The target is gamma-hexachlorocyclohexane dehydrochlorinase from Actinomycetes.

Target sequence: MTDSTELSRRIDELDSRAAILELGARYCLGIDRRDPSVFLSIWHEEAEYVVGRKNGRFKGLAELASALDFVANSYVSTHHWTTNHIIEFDSPDLARTVSDSFAICVTAEGSPCLVAATYDDECKRRDGQWKLHERVVSRWFISEPMDLALITPPPVRAQGH

Starting binder sequence: GSEKEKIKALKEYIKAAMRAMKRMMIDLKEEIKEIEESKDDSKSSKSLLKRTQKMLDEMEYYLPELKKLLSSDDIEAIEEAIKGASAVMGKMFV

Modelled complex:
Amino acid sequence: MTDSTELSRRIDELDSRAAILELGARYCLGIDRRDPSVFLSIWHEEAEYVVGRKNGRFKGLAELASALDFVANSYVSTHHWTTNHIIEFDSPDLARTVSDSFAICVTAEGSPCLVAATYDDECKRRDGQWKLHERVVSRWFISEPMDLALITPPPVRAQGH
Amino acid sequence: GSEKEKIKALKEYIKAAMRAMKRMMIDLKEEIKEIEESKDDSKSSKSLLKRTQKMLDEMEYYLPELKKLLSSDDIEAIEEAIKGASAVMGKMFV
């Protein structure tokens, strides 16, 4: 019979894994819907978003909001997938994750580009809420624009709340 | 909002964009140096170098254009340059 303390620890870890995975999903949703409320909700107030080596850092919610503006100016639409999540807990409230990203990003000319990257994350739980403390984006490639017929995905029903 | 207040806000945005672009350029230069020092002649390494250099070249084009616009009152020119510079920087994100 599993000890009740050990069972509570295991349930907390499973809930934490689910919450951490949802941060990745909300990252994609926030960017793809151009929704700063969703995008900013996944970051701690002092979080860092790193899109290069040490100097390409966006620290804090104001700079993170500008990163979303930059993406919106580069691409008329984006559609991200994130996969291959590996989550390692350093403590009940501190996790490191690795995952991959694949996206279709449509240029202003209407041509899609494929974009791929790996995310190295630090996640912290504060007041029962898991959020990103740091995300390091290591780009693998951005393709040349492609000659593909695109059908814009229909809006999800949540857009119509 | 007066036109003067809008121009002031746009110039603050230019300053923030220039700071971000300068930081990205430092990293792009370091990446290029690393690729060149590896002496990896593979197709993938050559393609990465070409794309990284193109990104740096675009930023080297826009940075002085943004700087010039700090002394301009032409809202349309300012907004167009911000959009162009932001589009270059947005390619850094996934």

Every structure and effect described here is a computed prediction rather than a measurement.

Q: Binder Lys83, in helix 3, only grazes target Asn73. Would you predict that K83Q strengthens, weakens or preserves binding?

A: Preserves it, by this prediction. Glutamine grazes the same residue, so the charge probably matters little. The starting design remains the incumbent, the best so far and the basis of the next mutant.

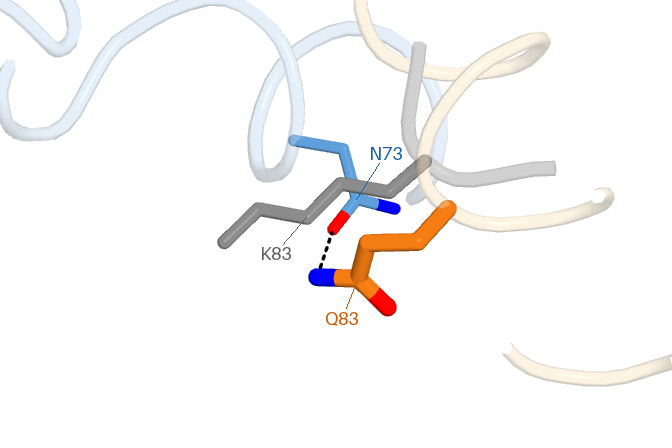
K83Q beside target Asn73, with the old side chain gray, the new one orange and target residues blue. Only one of the repeated predictions is pictured each time, with dashes for its possible hydrogen bonds; a bond that most other predictions lack is treated as absent in the text.

Q: Binder Asp27, in helix 1, hydrogen-bonds to the target's loop at Arg53, Asn55 and Gly56. Which predicted bin suits D27A: stronger binder, weaker binder or no change?

A: No real change is predicted. Alanine loses those bonds and touches only target Arg53. Contacts gained elsewhere, including a salt bridge from binder Arg19 to target Glu63, may compensate. The incumbent stays.

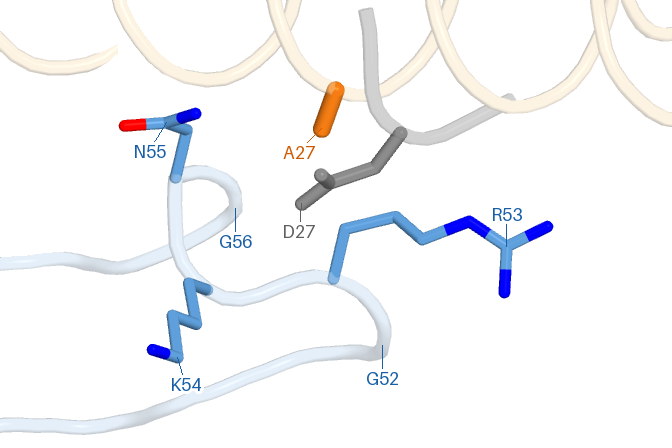
D27A beside the target loop from Gly52 to Gly56.

Q: Binder Lys39 sits in a loop and makes no steady contact with the target. Does predicted binding survive K39G intact?

A: Yes, intact. Glycine makes no steady contact either, which probably explains the indifference. The substitution is not kept.

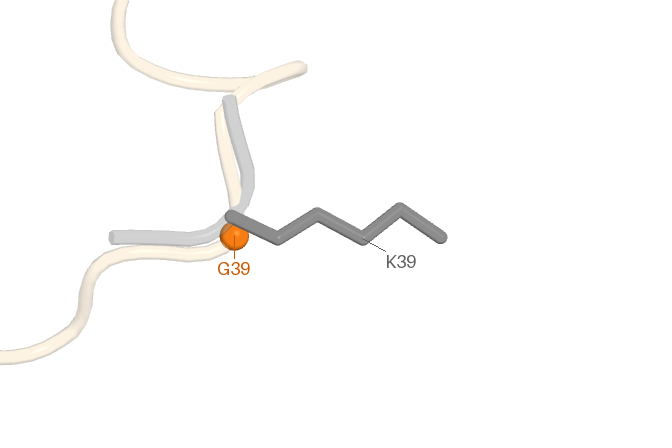
K39G, with no target residue near enough to be drawn.

Q: D27N replaces the binder aspartate that bonds to target Arg53, Asn55 and Gly56 with its amide. What is your estimate: stronger, weaker or preserved binding?

A: Far weaker, by this estimate, and the mutant is dropped. It cannot be placed reliably on the target, so there are no contacts to explain the result. Lost charge alone seems insufficient, since alanine is tolerated here.

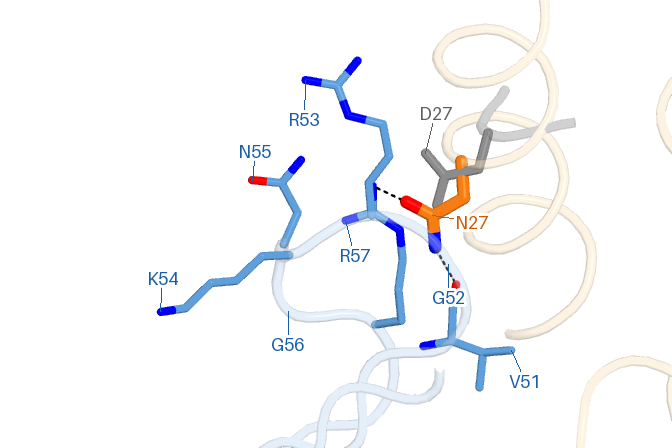
D27N with target residues Val51 through Arg57.

Q: Binder Ala17, in helix 1, has no steady partner on the target. Can you sort A17I as a predicted stronger binder, weaker binder or no change?

A: A far stronger binder, as modelled. Isoleucine reaches target Phe70, and the larger hydrophobic side chain probably covers ring surface that alanine leaves open. Binder Met24 also picks up target Gly56, while binder Glu30 leaves target Arg53. This mutant becomes the incumbent.

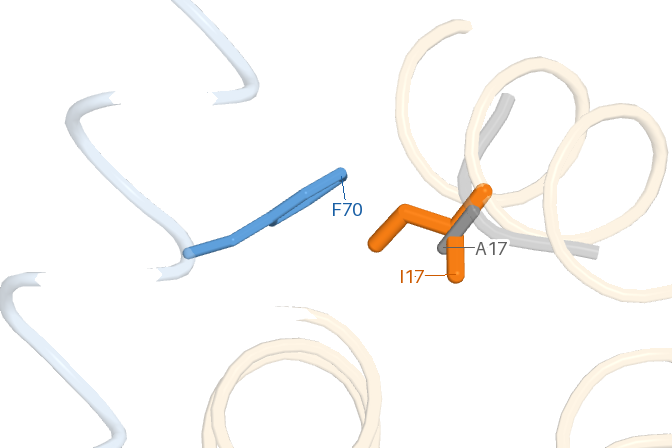
A17I beside target Phe70.

Q: Binder Phe93, in helix 3, nestles among target Tyr49, Val51, Phe58, Ala67, Phe70 and Val71. Does modelled binding come through F93Y intact?

A: No, it weakens sharply. Tyrosine loses target Tyr49 and Val71, and the contacts of neighbouring binder residues shift. Its hydroxyl is probably costly to bury in so hydrophobic a pocket. The incumbent stands.

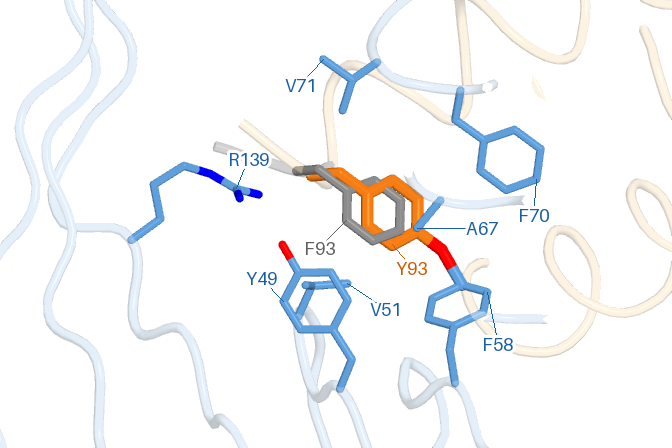
F93Y among target Tyr49, Val51, Phe58, Ala67, Phe70 and Val71.

Q: Binder Glu31, in helix 1, brushes target Arg53. Binder Ala87, in helix 3, rests on target Asn73 and hydrogen-bonds through its backbone to Ser74. Do you expect E31K with A87M to strengthen, weaken or preserve binding?

A: Weaken it greatly, by this estimate. Lysine still brushes target Arg53, methionine adds packing against target Ser74, and binder Val94 loses its packing against target Arg139. Charge repulsion at the lysine or crowding at the methionine could be responsible, but neither substitution is tested alone. Neither is kept.

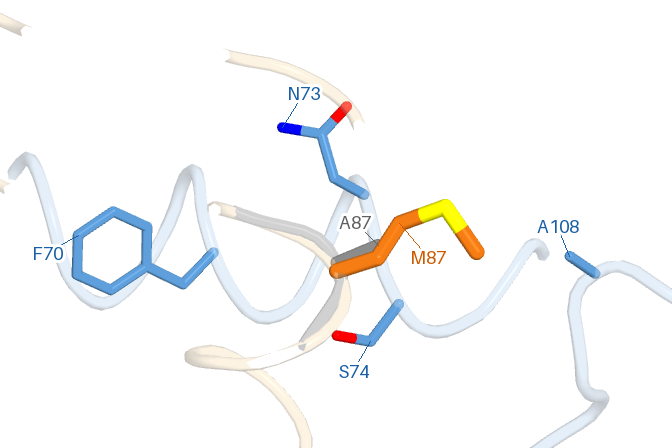
A87M near target Phe70, Asn73, Ser74 and Ala108.

Q: Binder Ile26, in helix 1, lies against target Asn55. Where does the prediction put I26N: stronger binder, weaker binder or no change?

A: A weaker predicted binder, so the incumbent stays. Asparagine only skims target Asn55, although that need not be the cause. It is a poor helix former and may unsettle helix 1.

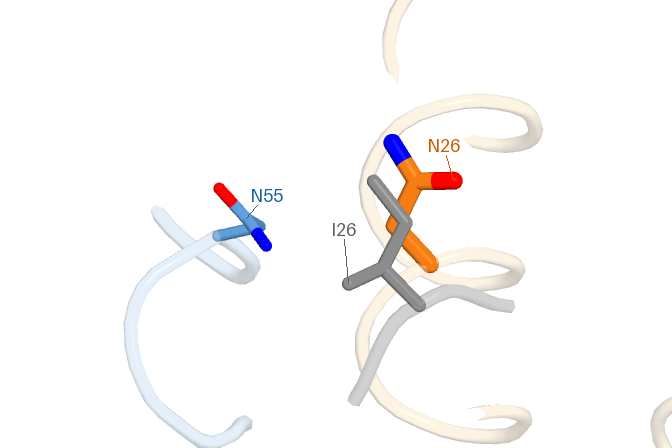
I26N beside target Asn55.

Q: Binder Ala20, in helix 1, touches target Phe58. Is computed binding intact after A20V?

A: Yes, and it improves greatly. Valine keeps target Phe58 and adds Glu63, which binder Ala16 and Arg19 now also lie against. A little more hydrophobic bulk seems to improve the fit, even though some backbone hydrogen bonds disappear elsewhere. A20V joins A17I in the incumbent.

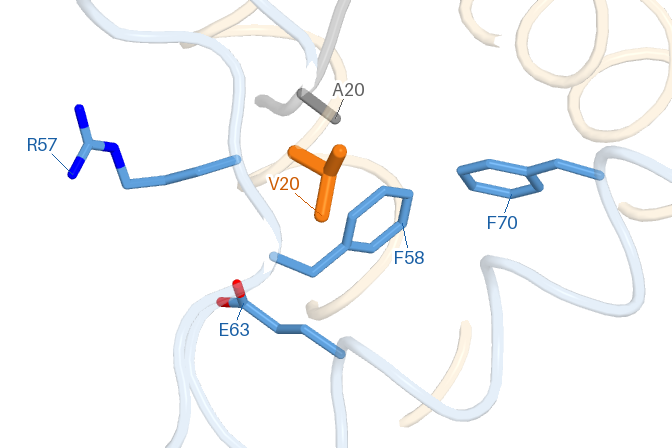
A20V with target Arg57, Phe58, Glu63 and Phe70.

Q: Binder Tyr13, in helix 1, lies on target Ala65 and Ser66 and hydrogen-bonds to Asp69. Binder Gly90, in helix 3, skims target Phe70, Val71, Ser74 and Tyr75. Would you estimate that Y13G with G90Y strengthens, weakens or preserves binding?

A: Weakens it severely, by this estimate. Binder Gly13 holds no steady contact, while binder Tyr90 presses on target Phe70, Ser74 and Tyr75, hydrogen-bonding to the last. Binder Asp27 loses part of its hold on the target loop. Removing one ring may cost an anchor, or adding the other may displace the binder; the effects cannot be separated. Both substitutions are dropped.

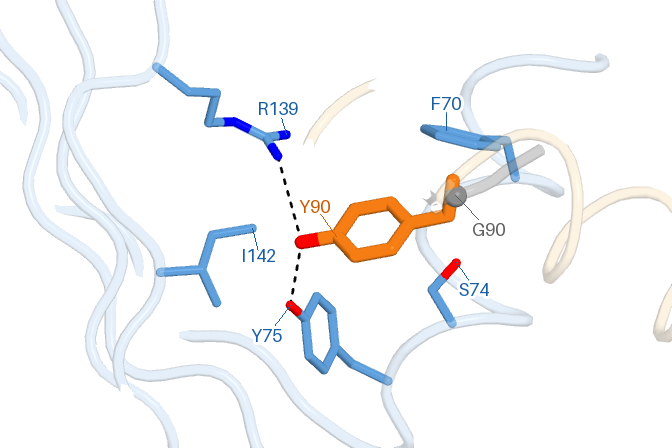
G90Y near target Phe70, Ser74 and Tyr75, with the old binder laid onto the new pose.

Q: Binder Phe93 now touches target Val51, Phe58, Ala67, Phe70 and Val71. Which bin do you predict for F93V: stronger binder, weaker binder or no change?

A: No appreciable change, as computed. Valine keeps target Phe58, Phe70 and Val71, and trades Val51 and Ala67 for Tyr49. The pocket apparently accepts a smaller side chain that is still nonpolar. The incumbent is unchanged.

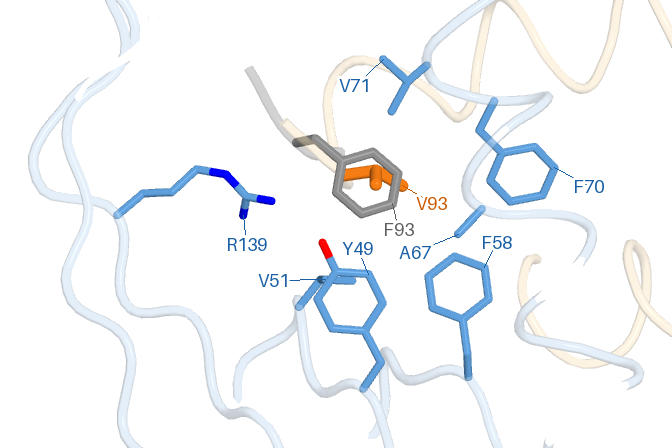
F93V among target Tyr49, Val51, Phe58, Ala67, Phe70 and Val71.

Q: Binder Arg23, in helix 1, forms a salt bridge with target Glu63, hydrogen-bonds to the backbone of target Arg57, and lies against target Asn55 and the like-charged Lys59. Does predicted binding withstand R23H?

A: No, it falls steeply. Of those partners, histidine keeps only Asn55. Shorter and mostly uncharged, it probably cannot replace arginine's polar links. The incumbent stays.

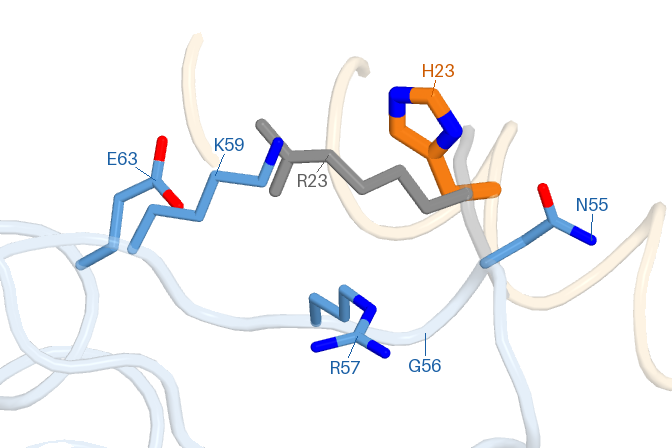
R23H with target Asn55, Arg57, Lys59 and Glu63.

Q: Binder Arg19, in helix 1, forms a salt bridge with target Glu63. The binder's terminal Val94 touches target Tyr75, Cys105 and Val115, and its backbone bonds to target Arg139. Is R19K with V94F predicted to strengthen, weaken or preserve binding?

A: Preserve it, by this prediction. Lysine touches target Glu63 without the salt bridge, and phenylalanine settles against target Tyr75, Thr107 and Ile142. Both positions may be tolerant, though opposing effects could cancel. Neither substitution is carried forward.

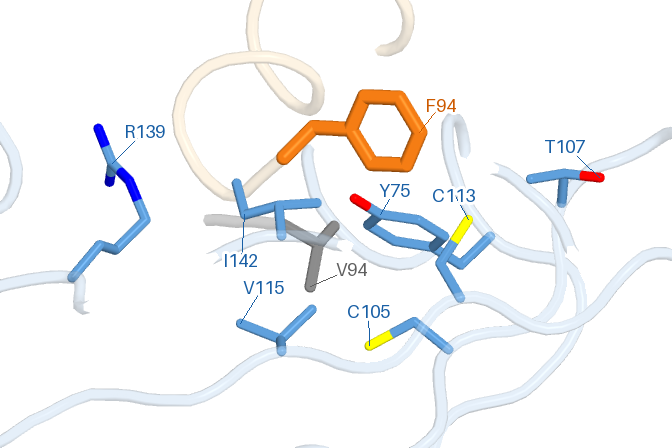
V94F with target Tyr75, Cys105, Thr107, Val115, Arg139 and Ile142.

Q: R23L puts leucine in place of the binder arginine that contacts target Asn55, Arg57, Lys59 and Glu63. Is the expected bin stronger binder, weaker binder or no change?

A: A far weaker binder, as modelled, and it is dropped. Like histidine, leucine retains only target Asn55, and binder Ala16 again loses target Glu63. The two mutants suggest that this position needs arginine's reach and polar, charged tip.

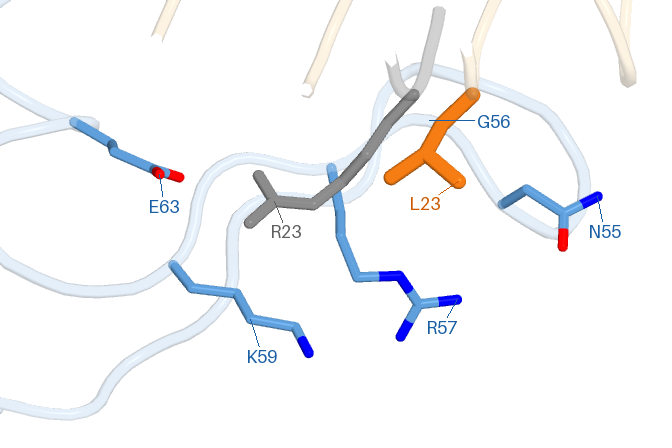
R23L with target Asn55, Arg57, Lys59 and Glu63.

Q: Binder Arg51, in helix 2, has no lasting contact with the target. Does modelled binding survive R51F intact?

A: No, it weakens. Phenylalanine reaches target Ile142, but binder Tyr13 loses its packing against target Ala65 and Ser66, and binder Ala16 leaves target Glu63. The new contact may come at the expense of how helix 1 sits. The incumbent stands.

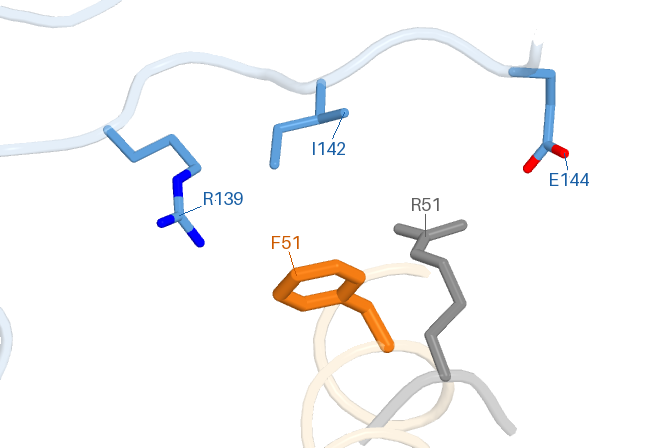
R51F near target Arg139, Ile142 and Glu144.

Q: I26A shortens the binder isoleucine that rests on target Asn55. By your best estimate, is binding strengthened, weakened or preserved?

A: Preserved, by this estimate, and the incumbent stays. Like asparagine, alanine hardly reaches target Asn55, so that contact looks dispensable. Alanine favors helices, which supports the idea that I26N suffers from poor helix formation.

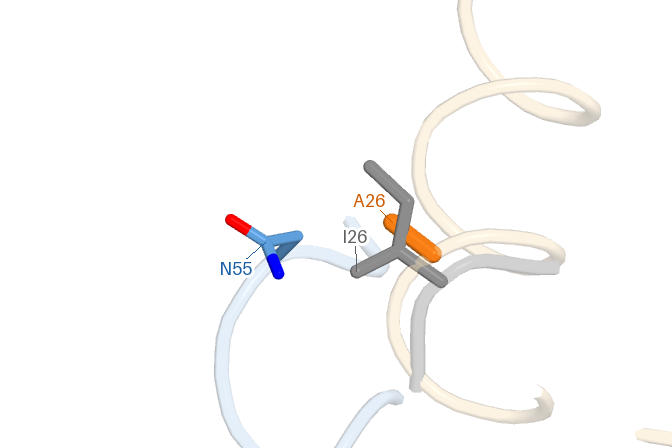
I26A beside target Asn55.

Q: Binder Val94 contacts target Tyr75, Cys105, Val115 and Arg139. How would you sort V94L: predicted stronger binder, weaker binder or no change?

A: Essentially no change is predicted. Leucine keeps target Tyr75 and exchanges the others for Ile142, suggesting that the chain end has several comparable hydrophobic resting places. The substitution is not kept.

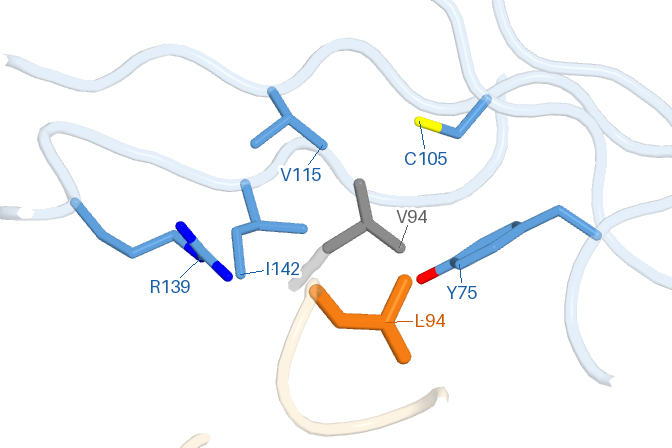
V94L with target Tyr75, Cys105, Val115, Arg139 and Ile142.

Q: Binder Ala16, in helix 1, touches target Glu63, and binder Phe93 sits among target Val51, Phe58, Ala67, Phe70 and Val71. Does predicted binding survive A16I together with F93V?

A: Yes, and it improves. Isoleucine stays against target Glu63. Valine contacts target Tyr49, Phe58, Phe70 and Val71, and its backbone bonds to target Arg139. Binder Met24 also gains target Phe58. Since F93V alone changes little, the gain probably comes from the bulkier Ile16, either by itself or through the pairing. This mutant becomes the incumbent.

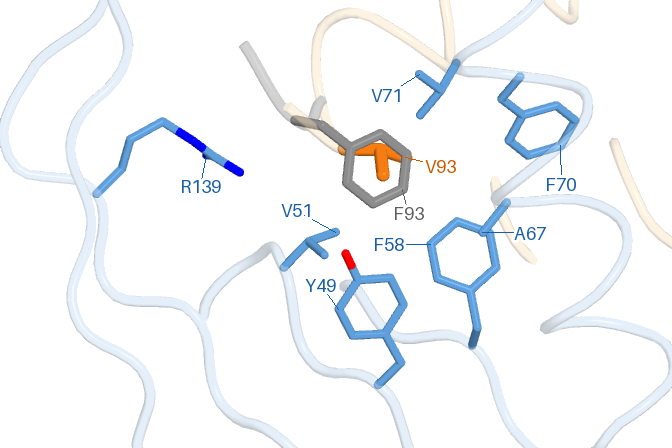
F93V with target Tyr49, Phe58, Phe70, Val71 and Arg139.

The best design overall carries A16I, A17I, A20V and F93V. Its interface is modelled with confidence, and it is predicted to bind far better than the start.

Final binder sequence: GSEKEKIKALKEYIKIIMRVMKRMMIDLKEEIKEIEESKDDSKSSKSLLKRTQKMLDEMEYYLPELKKLLSSDDIEAIEEAIKGASAVMGKMVV

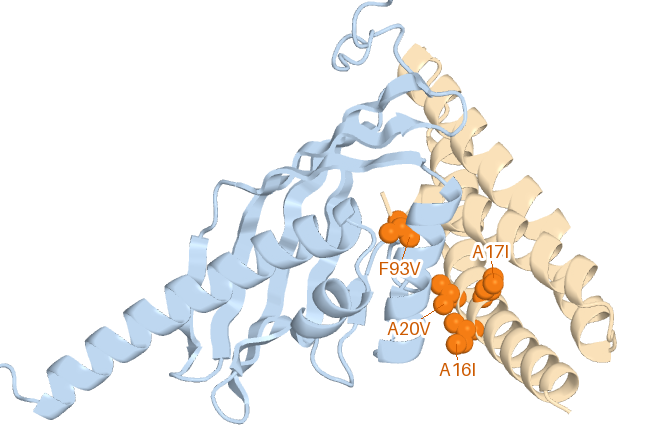
The whole final complex, with the target pale blue, the binder pale orange and the side chains that differ from the start as orange spheres.

The predictions favor a binder whose helices 1 and 3 cover the target's hydrophobic patch around Phe58 and Phe70. On the binder, branched nonpolar side chains do better than alanine at positions 17 and 20, and probably at 16. Position 93 suits phenylalanine or valine, while position 94 appears to accept several hydrophobic residues. The clearest polar preference is for binder Arg23, which links target Glu63 with the backbone of target Arg57.

The predictions disfavor histidine or leucine at binder position 23, tyrosine at 93, phenylalanine at 51, and asparagine at 26 or 27, although alanine is tolerated at either of those last two. They also argue against E31K with A87M and Y13G with G90Y, without showing which member of each pair is responsible. Added bulk is favored where it extends helix 1's packing against the target and leaves the Arg23 links in place.